Mutating a nanobody against a HicB family antitoxin

A phenylalanine on a helix of the target sits among aliphatic side chains, with a strand and a cluster of acidic residues nearby. The target is a type II toxin-antitoxin system HicB family antitoxin from unclassified Caudoviricetes, possibly one domain of it, and the binder is a 124-residue nanobody. All structures and outcomes here are model predictions, and none has been measured.

Target sequence: MKDSYSTIEVEVLLNEKLQYMGVFGSIRWSEADSCWHGKILGTKHLITYEGDSFEELKRSFKEVVEFTLDRYS

Starting nanobody, numbered sequentially along the chain: QVQLVESGGSLVQPGGSLRLSCAASGRTSRLLEVGWFRQAPGKEREFVAAIRKRTGTANYADSAKGRFTLSRDNTKNTVYLQMNSLKPDDTAVYYCAAAILLADPANEELYKYWGQGTQVTVSS

Structure prediction before any mutation:
């Protein structure tokens, strides 16, 4: 049994999703672009983020969530 | 922290060309897209074009298609807007903006960082 952790950083849920401040995002690798990428889940608008490494992907996701919550909360 | 500085705005004759530059400094590795917007006197600011830094894929407003070309030089953290066949209607302050996400490039609310603007004036 594995529990999700809540920290001041991004939570990785079962290696399938990112979670931060109640917002979820997908995790994908693109062979074509040689990068990690994902999209914000549960929204009408397509909003995506990317990073060259998994750590950069998590950082990008966190910043995107903070930016969008600040603007559209 | 990211700072954007536009340059290259000037007075030109109709039919002329200009190249605008947007130089980015600071934590630029997180930027995903750079866009150009413009605001003419008495009008709302409008989308001109945007370029995705990773791929170089560009999107243009209808008013820019066929006349304006975006390019980037990631080694200099600079984006260029080549404007050809300029018309008086292109007179505006041109703003560079940068986003940490990818979404509708025409939605200015989704751009986190903005430059101060550079004036382009097209008159005979």
């Amino acid at each position: 049994m594995k529990d999700s952790y809540s920290t001041i950083e991004v939570e990785v849920l079962l290696n399938e999703k990112l979670q931060y401040m109640g917002v979820f995002g997908s995790i994908r690798w693109s062979e074509a672009d040689s990068c990690w990428h994902g999209k914000i889940l549960g929204t009408k608008h397509l909003i995506t983020y990317e990073g060259d490494s998994f750590e950069e992907l998590k950082r990008s996701f966190k910043e995107v969530v903070e930016f969008t919550l600040d603007r559209y909360s | 922290q990211v700072q954007l500085v536009e340059s290259g705005g000037s007075l030109v004759q109709p039919g002329g060309s200009l190249r605008l530059s947007c130089a980015a400094s600071g934590r630029t590795s997180r930027l995903l897209e750079v866009g150009w917007f413009r605001q003419a006197p008495g009008k709302e600011r409008e989308f001109v074009a945007a370029i995705r830094k990773r791929t170089g894929t560009a999107n243009y407003a209808d008013s820019a298609k066929g006349r304006f070309t975006l390019s980037r030089d990631n080694t200099k953290n600079t984006v260029y807007l080549q404007m050809n066949s300029l018309k008086p209607d292109d007179t505006a302050v041109y703003y560079c903006a940068a986003a940490i996400l990818l979404a509708d490039p025409a939605n200015e609310e989704l751009y986190k960082y903005w430059g101060q603007g550079t004036q382009v004036t097209v008159s005979s």

At the start, the binder's CDR3 loop lays Ile100, Leu101, Ala103 and Lys112 across a patch that includes target Ile47, Val64 and Phe67. Arg27 and Arg30 in CDR1 pair with target Glu63, while Arg52 and Arg54 in CDR2 face target Asp33, Glu50 and Asp52. Every mutation is made in the binder and compared with the best design so far.

Round 1 changes Leu110 to Ala, and predicted affinity decreases. The CDR3 leucine rests against target Tyr72, which a methyl group probably cannot reach as well. The variant has no reliable pose, so this is an inference from the starting contacts.

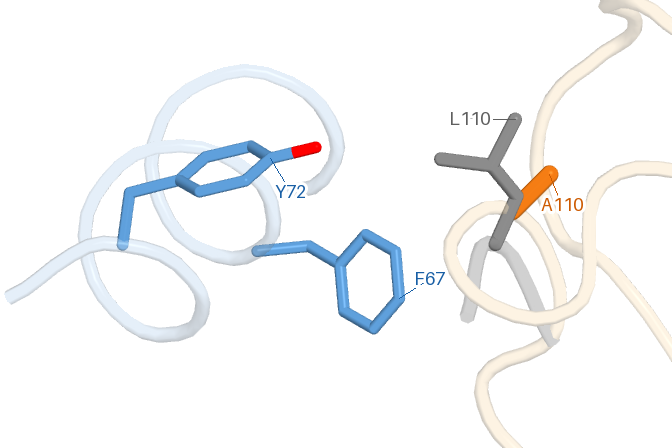
Leu110 to Ala near target Phe67 and Tyr72, with the old side chain gray, the new one orange and target residues blue. Only one of the repeated predictions is pictured each time, with dashes for its possible hydrogen bonds; the text counts only contacts that most of the models share.

Round 2 combines Leu32 to Pro with Leu101 to Phe, and the modelled interaction gets weaker. Leu32 in CDR1 lies against target Tyr49 and Glu50, and Leu101 fits among target Ile47, Val64 and Phe67. Proline may distort its loop or phenylalanine may crowd the patch, but the pose is uncertain and the effects cannot be separated.

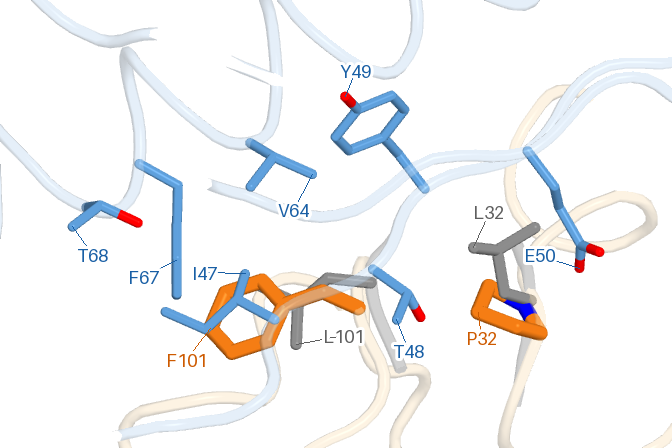
Leu32 to Pro and Leu101 to Phe, with target Ile47, Tyr49, Glu50, Val64 and Phe67.

In round 3, Leu102 to Ile is predicted to bind worse. This CDR3 residue hydrogen bonds to target Thr48, backbone to backbone. Isoleucine could make the same bond and the variant is not placed reliably, so the contacts leave the loss unexplained.

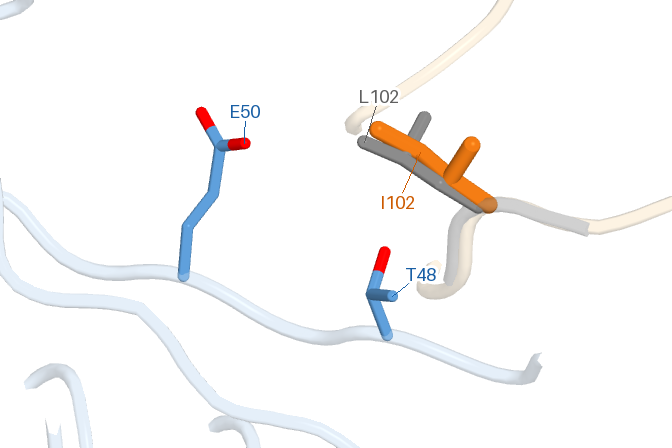
Leu102 to Ile beside target Thr48 and Glu50.

Round 4 brings Leu102 to Gly and Tyr111 to Asn, and predicted affinity falls. Glycine could loosen the backbone that pairs with target Thr48. Tyr111 only grazes target Phe67 and Arg71, though it may support the shape of CDR3. No dependable pose is available to check either idea.

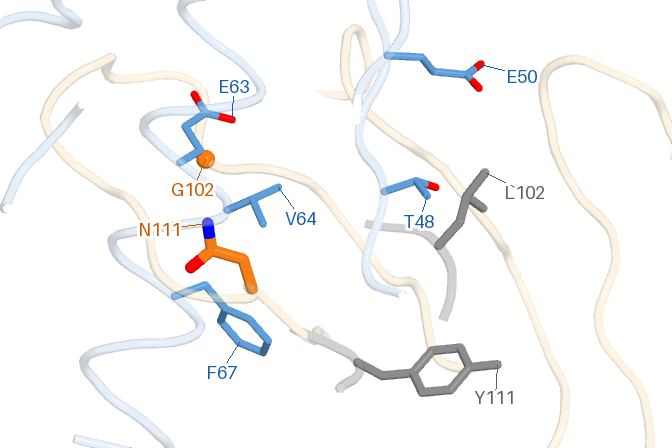
Leu102 to Gly and Tyr111 to Asn, overlaid on the earlier pose near target Thr48, Glu50 and Phe67.

Round 5, Leu32 to Tyr, weakens the modelled interaction. The leucine's place against target Tyr49 and Glu50 may not suit a larger, rigid ring, although where the tyrosine would sit is unclear.

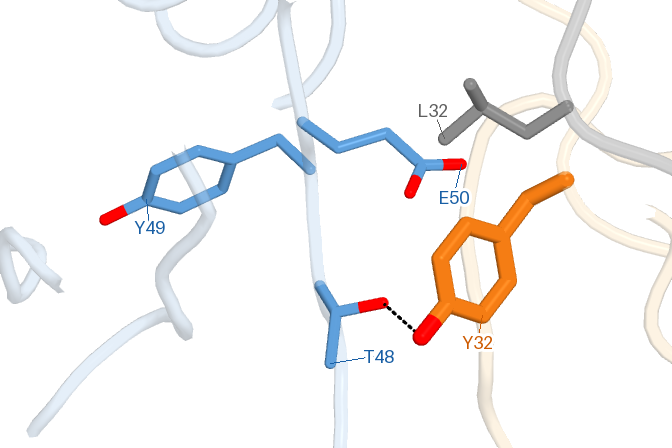
Leu32 to Tyr with target Thr48, Tyr49 and Glu50.

With Arg52 to His in round 6, the nanobody is predicted to bind worse. The arginine forms salt bridges with target Asp33 and Glu50. Histidine is shorter and mostly neutral, so it probably cannot replace them, and the model settles on no clear pose.

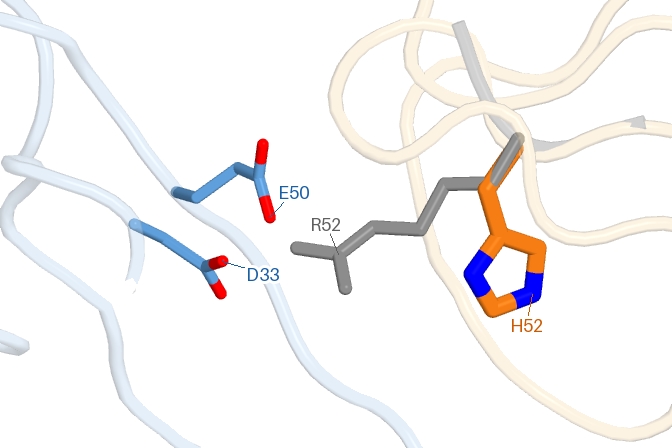
Arg52 to His, overlaid on the earlier pose beside target Asp33 and Glu50.

Round 7 pairs Arg27 to Phe with Ile100 to Thr, and predicted affinity decreases sharply. Phenylalanine cannot keep the salt bridge to target Glu63, and threonine offers less nonpolar surface where Ile100 meets target Glu63 and Val64. Either change could matter, and the new contacts are unresolved.

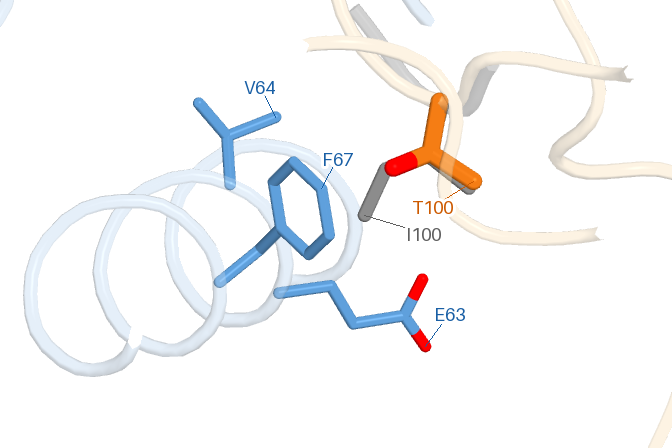
Ile100 to Thr, overlaid on the earlier pose with target Glu63, Val64 and Phe67.

Round 8 makes Arg52 to Ser and Leu102 to Ala, giving a weaker modelled interaction. The pose is doubtful, but serine has no charge to offer target Asp33 and Glu50, which fits round 6. Alanine, at the position paired with target Thr48, may also contribute.

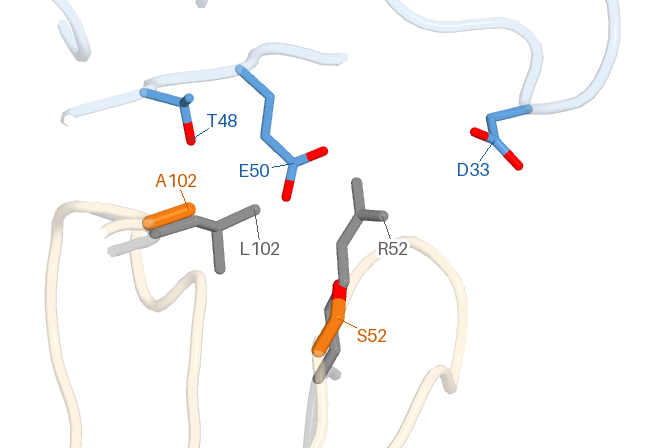
Arg52 to Ser and Leu102 to Ala near target Asp33, Thr48 and Glu50.

In round 9, Ile100 to Leu lowers predicted affinity. The side chain keeps its size and hydrophobicity but branches at a different carbon. This suggests that shape matters against target Glu63 and Val64, though there is no trustworthy pose to show how.

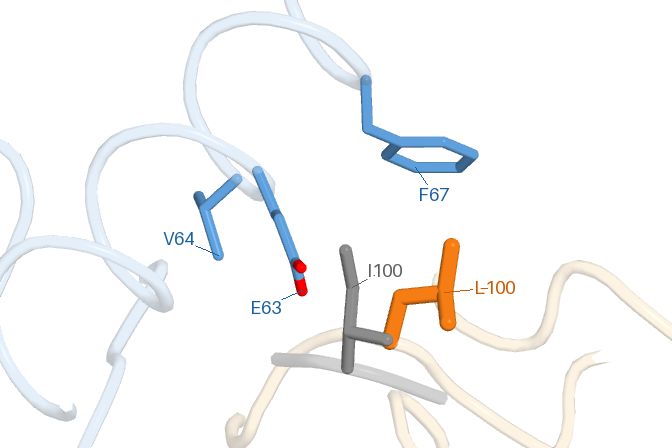
Ile100 to Leu with target Glu63, Val64 and Phe67.

Round 10 joins Leu101 to Tyr with Leu102 to Ile, and the variant is predicted to bind worse. Its placement is uncertain, but tyrosine would bring bulk and a hydroxyl to target Ile47, Val64 and Phe67. Ile102 is already unfavorable alone, so the loss cannot be assigned to the ring.

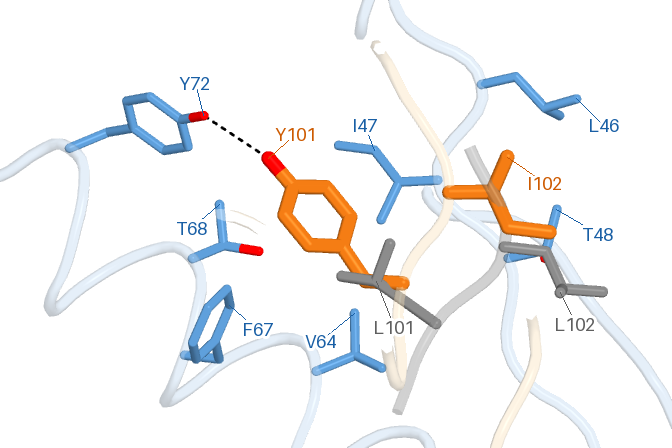
Leu101 to Tyr and Leu102 to Ile among target Ile47, Thr48, Val64 and Phe67.

Round 11 changes Arg54 to Leu and Ile100 to Val, and the modelled interaction gets much weaker. Arg54 lies against target Asp33, Cys35 and Glu50 and forms salt bridges with Glu50 and Asp52. Leucine removes that charge, while valine shortens the side chain facing the target helix. Both are plausible costs, unconfirmed by any firm pose.

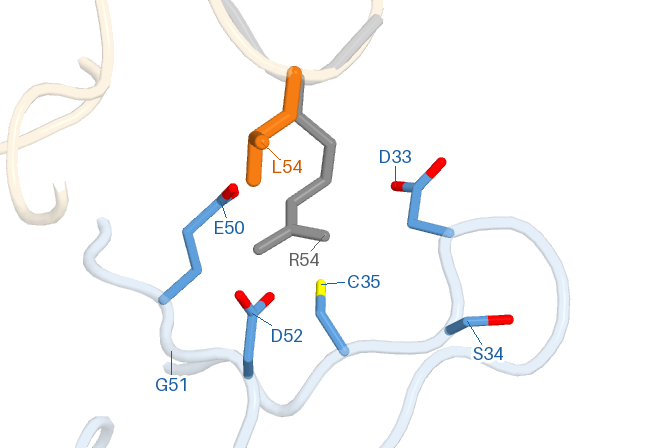
Arg54 to Leu, overlaid on the earlier pose near target Asp33, Cys35, Glu50 and Asp52.

Round 12 tests Leu101 to Tyr alone, and predicted affinity decreases. The new contacts cannot be read reliably, but together with rounds 2 and 10 this suggests that the space among target Ile47, Val64 and Phe67 fits leucine better than an aromatic ring. The starting nanobody is still the best design so far.

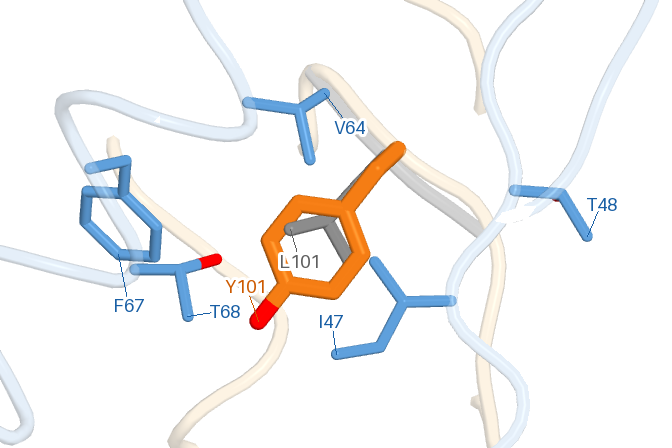
Leu101 to Tyr with target Ile47, Val64, Phe67 and Thr68.

Round 13 combines Leu102 to Ile with Leu110 to Trp, and predicted affinity increases greatly. Ile102 keeps the backbone hydrogen bond to target Thr48. Where Leu110 meets only target Tyr72, the tryptophan also reaches target His45 and Ile47.

Ile102 without the tryptophan loses ground in round 3, so the gain probably comes from the broad indole covering more of the target. Trp110 is not tested alone, however, and the two may cooperate. Both mutations are carried forward in the best design so far.

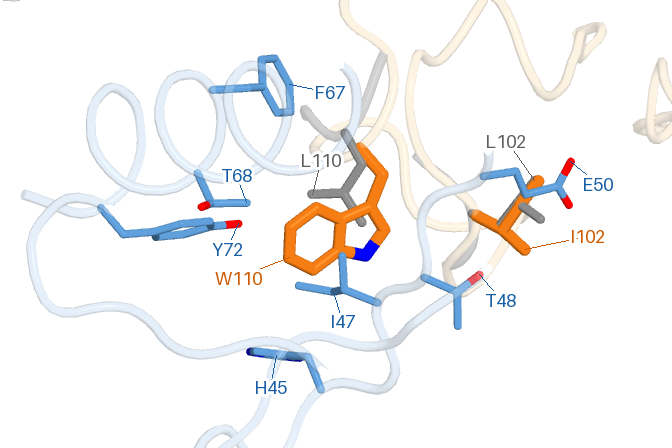
Leu102 to Ile and Leu110 to Trp with target His45, Ile47, Thr48 and Tyr72.

In round 14, Arg30 to Ser makes the modelled interaction stronger. The arginine forms a salt bridge with target Glu63 but also presses against the like charge of target Arg59. Serine hardly reaches Glu63, so relief from repulsion may outweigh the lost bridge.

Other contacts shift too, which makes that reading tentative. Binder Arg27 now lies close to target Arg59, Trp110 trades target Tyr72 for Thr68 and Arg71, and binder Glu109 loses a hydrogen bond to Tyr72. Ser30 joins Ile102 and Trp110 in the best design so far.

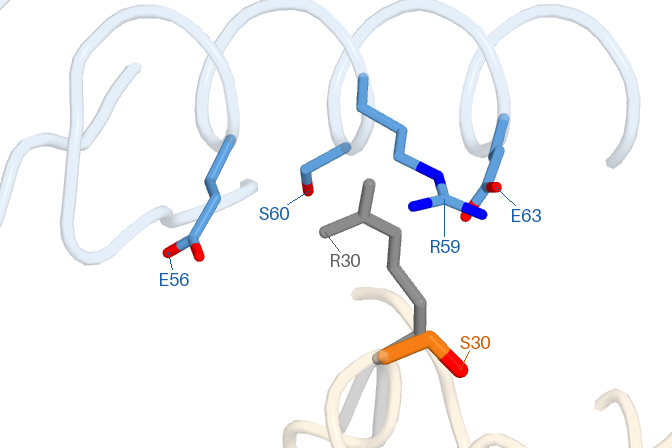
Arg30 to Ser near target Glu56, Arg59, Ser60 and Glu63.

With Lys112 to Tyr in round 15, the nanobody is predicted to bind far worse. The lysine lies against target Phe67, where a rigid ring may fit less well than a flexible chain. The variant lacks a convincing pose, and this contact alone does not explain so large a loss.

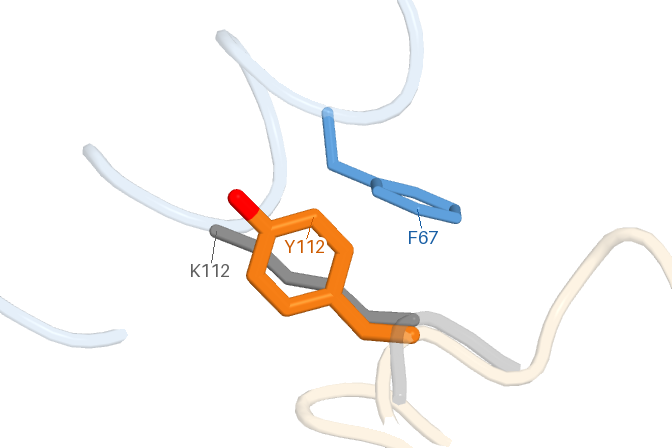
Lys112 to Tyr beside target Phe67.

Round 16 makes Ile100 to Gln and Ile102 to Thr, and predicted affinity drops steeply. Gln100 hydrogen bonds to target Glu63 in place of the isoleucine's packing against Glu63 and Val64. Thr102 retains the backbone bond to target Thr48, while Trp110 leaves target Thr68 and Arg71 for Tyr72. The new hydrogen bond seems not to repay the lost nonpolar contact, though neither mutation is isolated. Neither is kept.

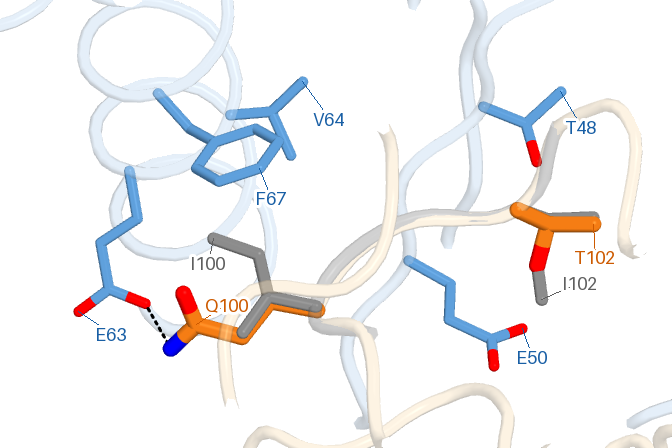
Ile100 to Gln and Ile102 to Thr with target Thr48, Glu50, Glu63, Val64 and Phe67.

The best design overall comes from round 14 and carries Arg30 to Ser, Leu102 to Ile and Leu110 to Trp. It is predicted to bind far better than the start, and its interface is modelled with confidence.

Final sequence: QVQLVESGGSLVQPGGSLRLSCAASGRTSSLLEVGWFRQAPGKEREFVAAIRKRTGTANYADSAKGRFTLSRDNTKNTVYLQMNSLKPDDTAVYYCAAAILIADPANEEWYKYWGQGTQVTVSS

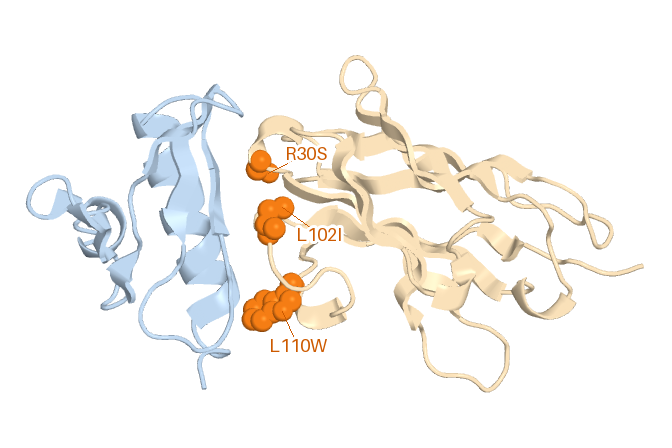
The final complex, with the target pale blue, the binder pale orange and the side chains that differ from the start as orange spheres.

The predictions favor a binder whose CDR3 covers the target's hydrophobic patch with closely fitted side chains: Ile100 against target Glu63 and Val64, Leu101 among Ile47, Val64 and Phe67, Ala103 on Ile47, and Lys112 along Phe67. A large aromatic is favored at binder position 110, where tryptophan spans target His45, Ile47, Thr68 and Arg71. Hydrogen bonds involving the backbone link binder Ile102 to target Thr48 and binder Glu109 to target Arg71, although isoleucine at 102 appears in an improved design only alongside Trp110.

Around that core, the predictions favor keeping binder Leu32 against target Tyr49 and Glu50, Arg54 at target Glu50 and Asp52, and Arg27 at target Glu63. Replacing binder Arg52 is unfavorable in the starting design, though its salt bridges are not among the final contacts. At binder position 30, near target Arg59, a small neutral serine does better than arginine. The changes to avoid, by these predictions, are aromatic rings at 32, 101 or 112, a very small side chain at 110, and departures from isoleucine at 100. Removing the charge at 27 or 54 also looks risky, though that evidence comes only from paired mutations.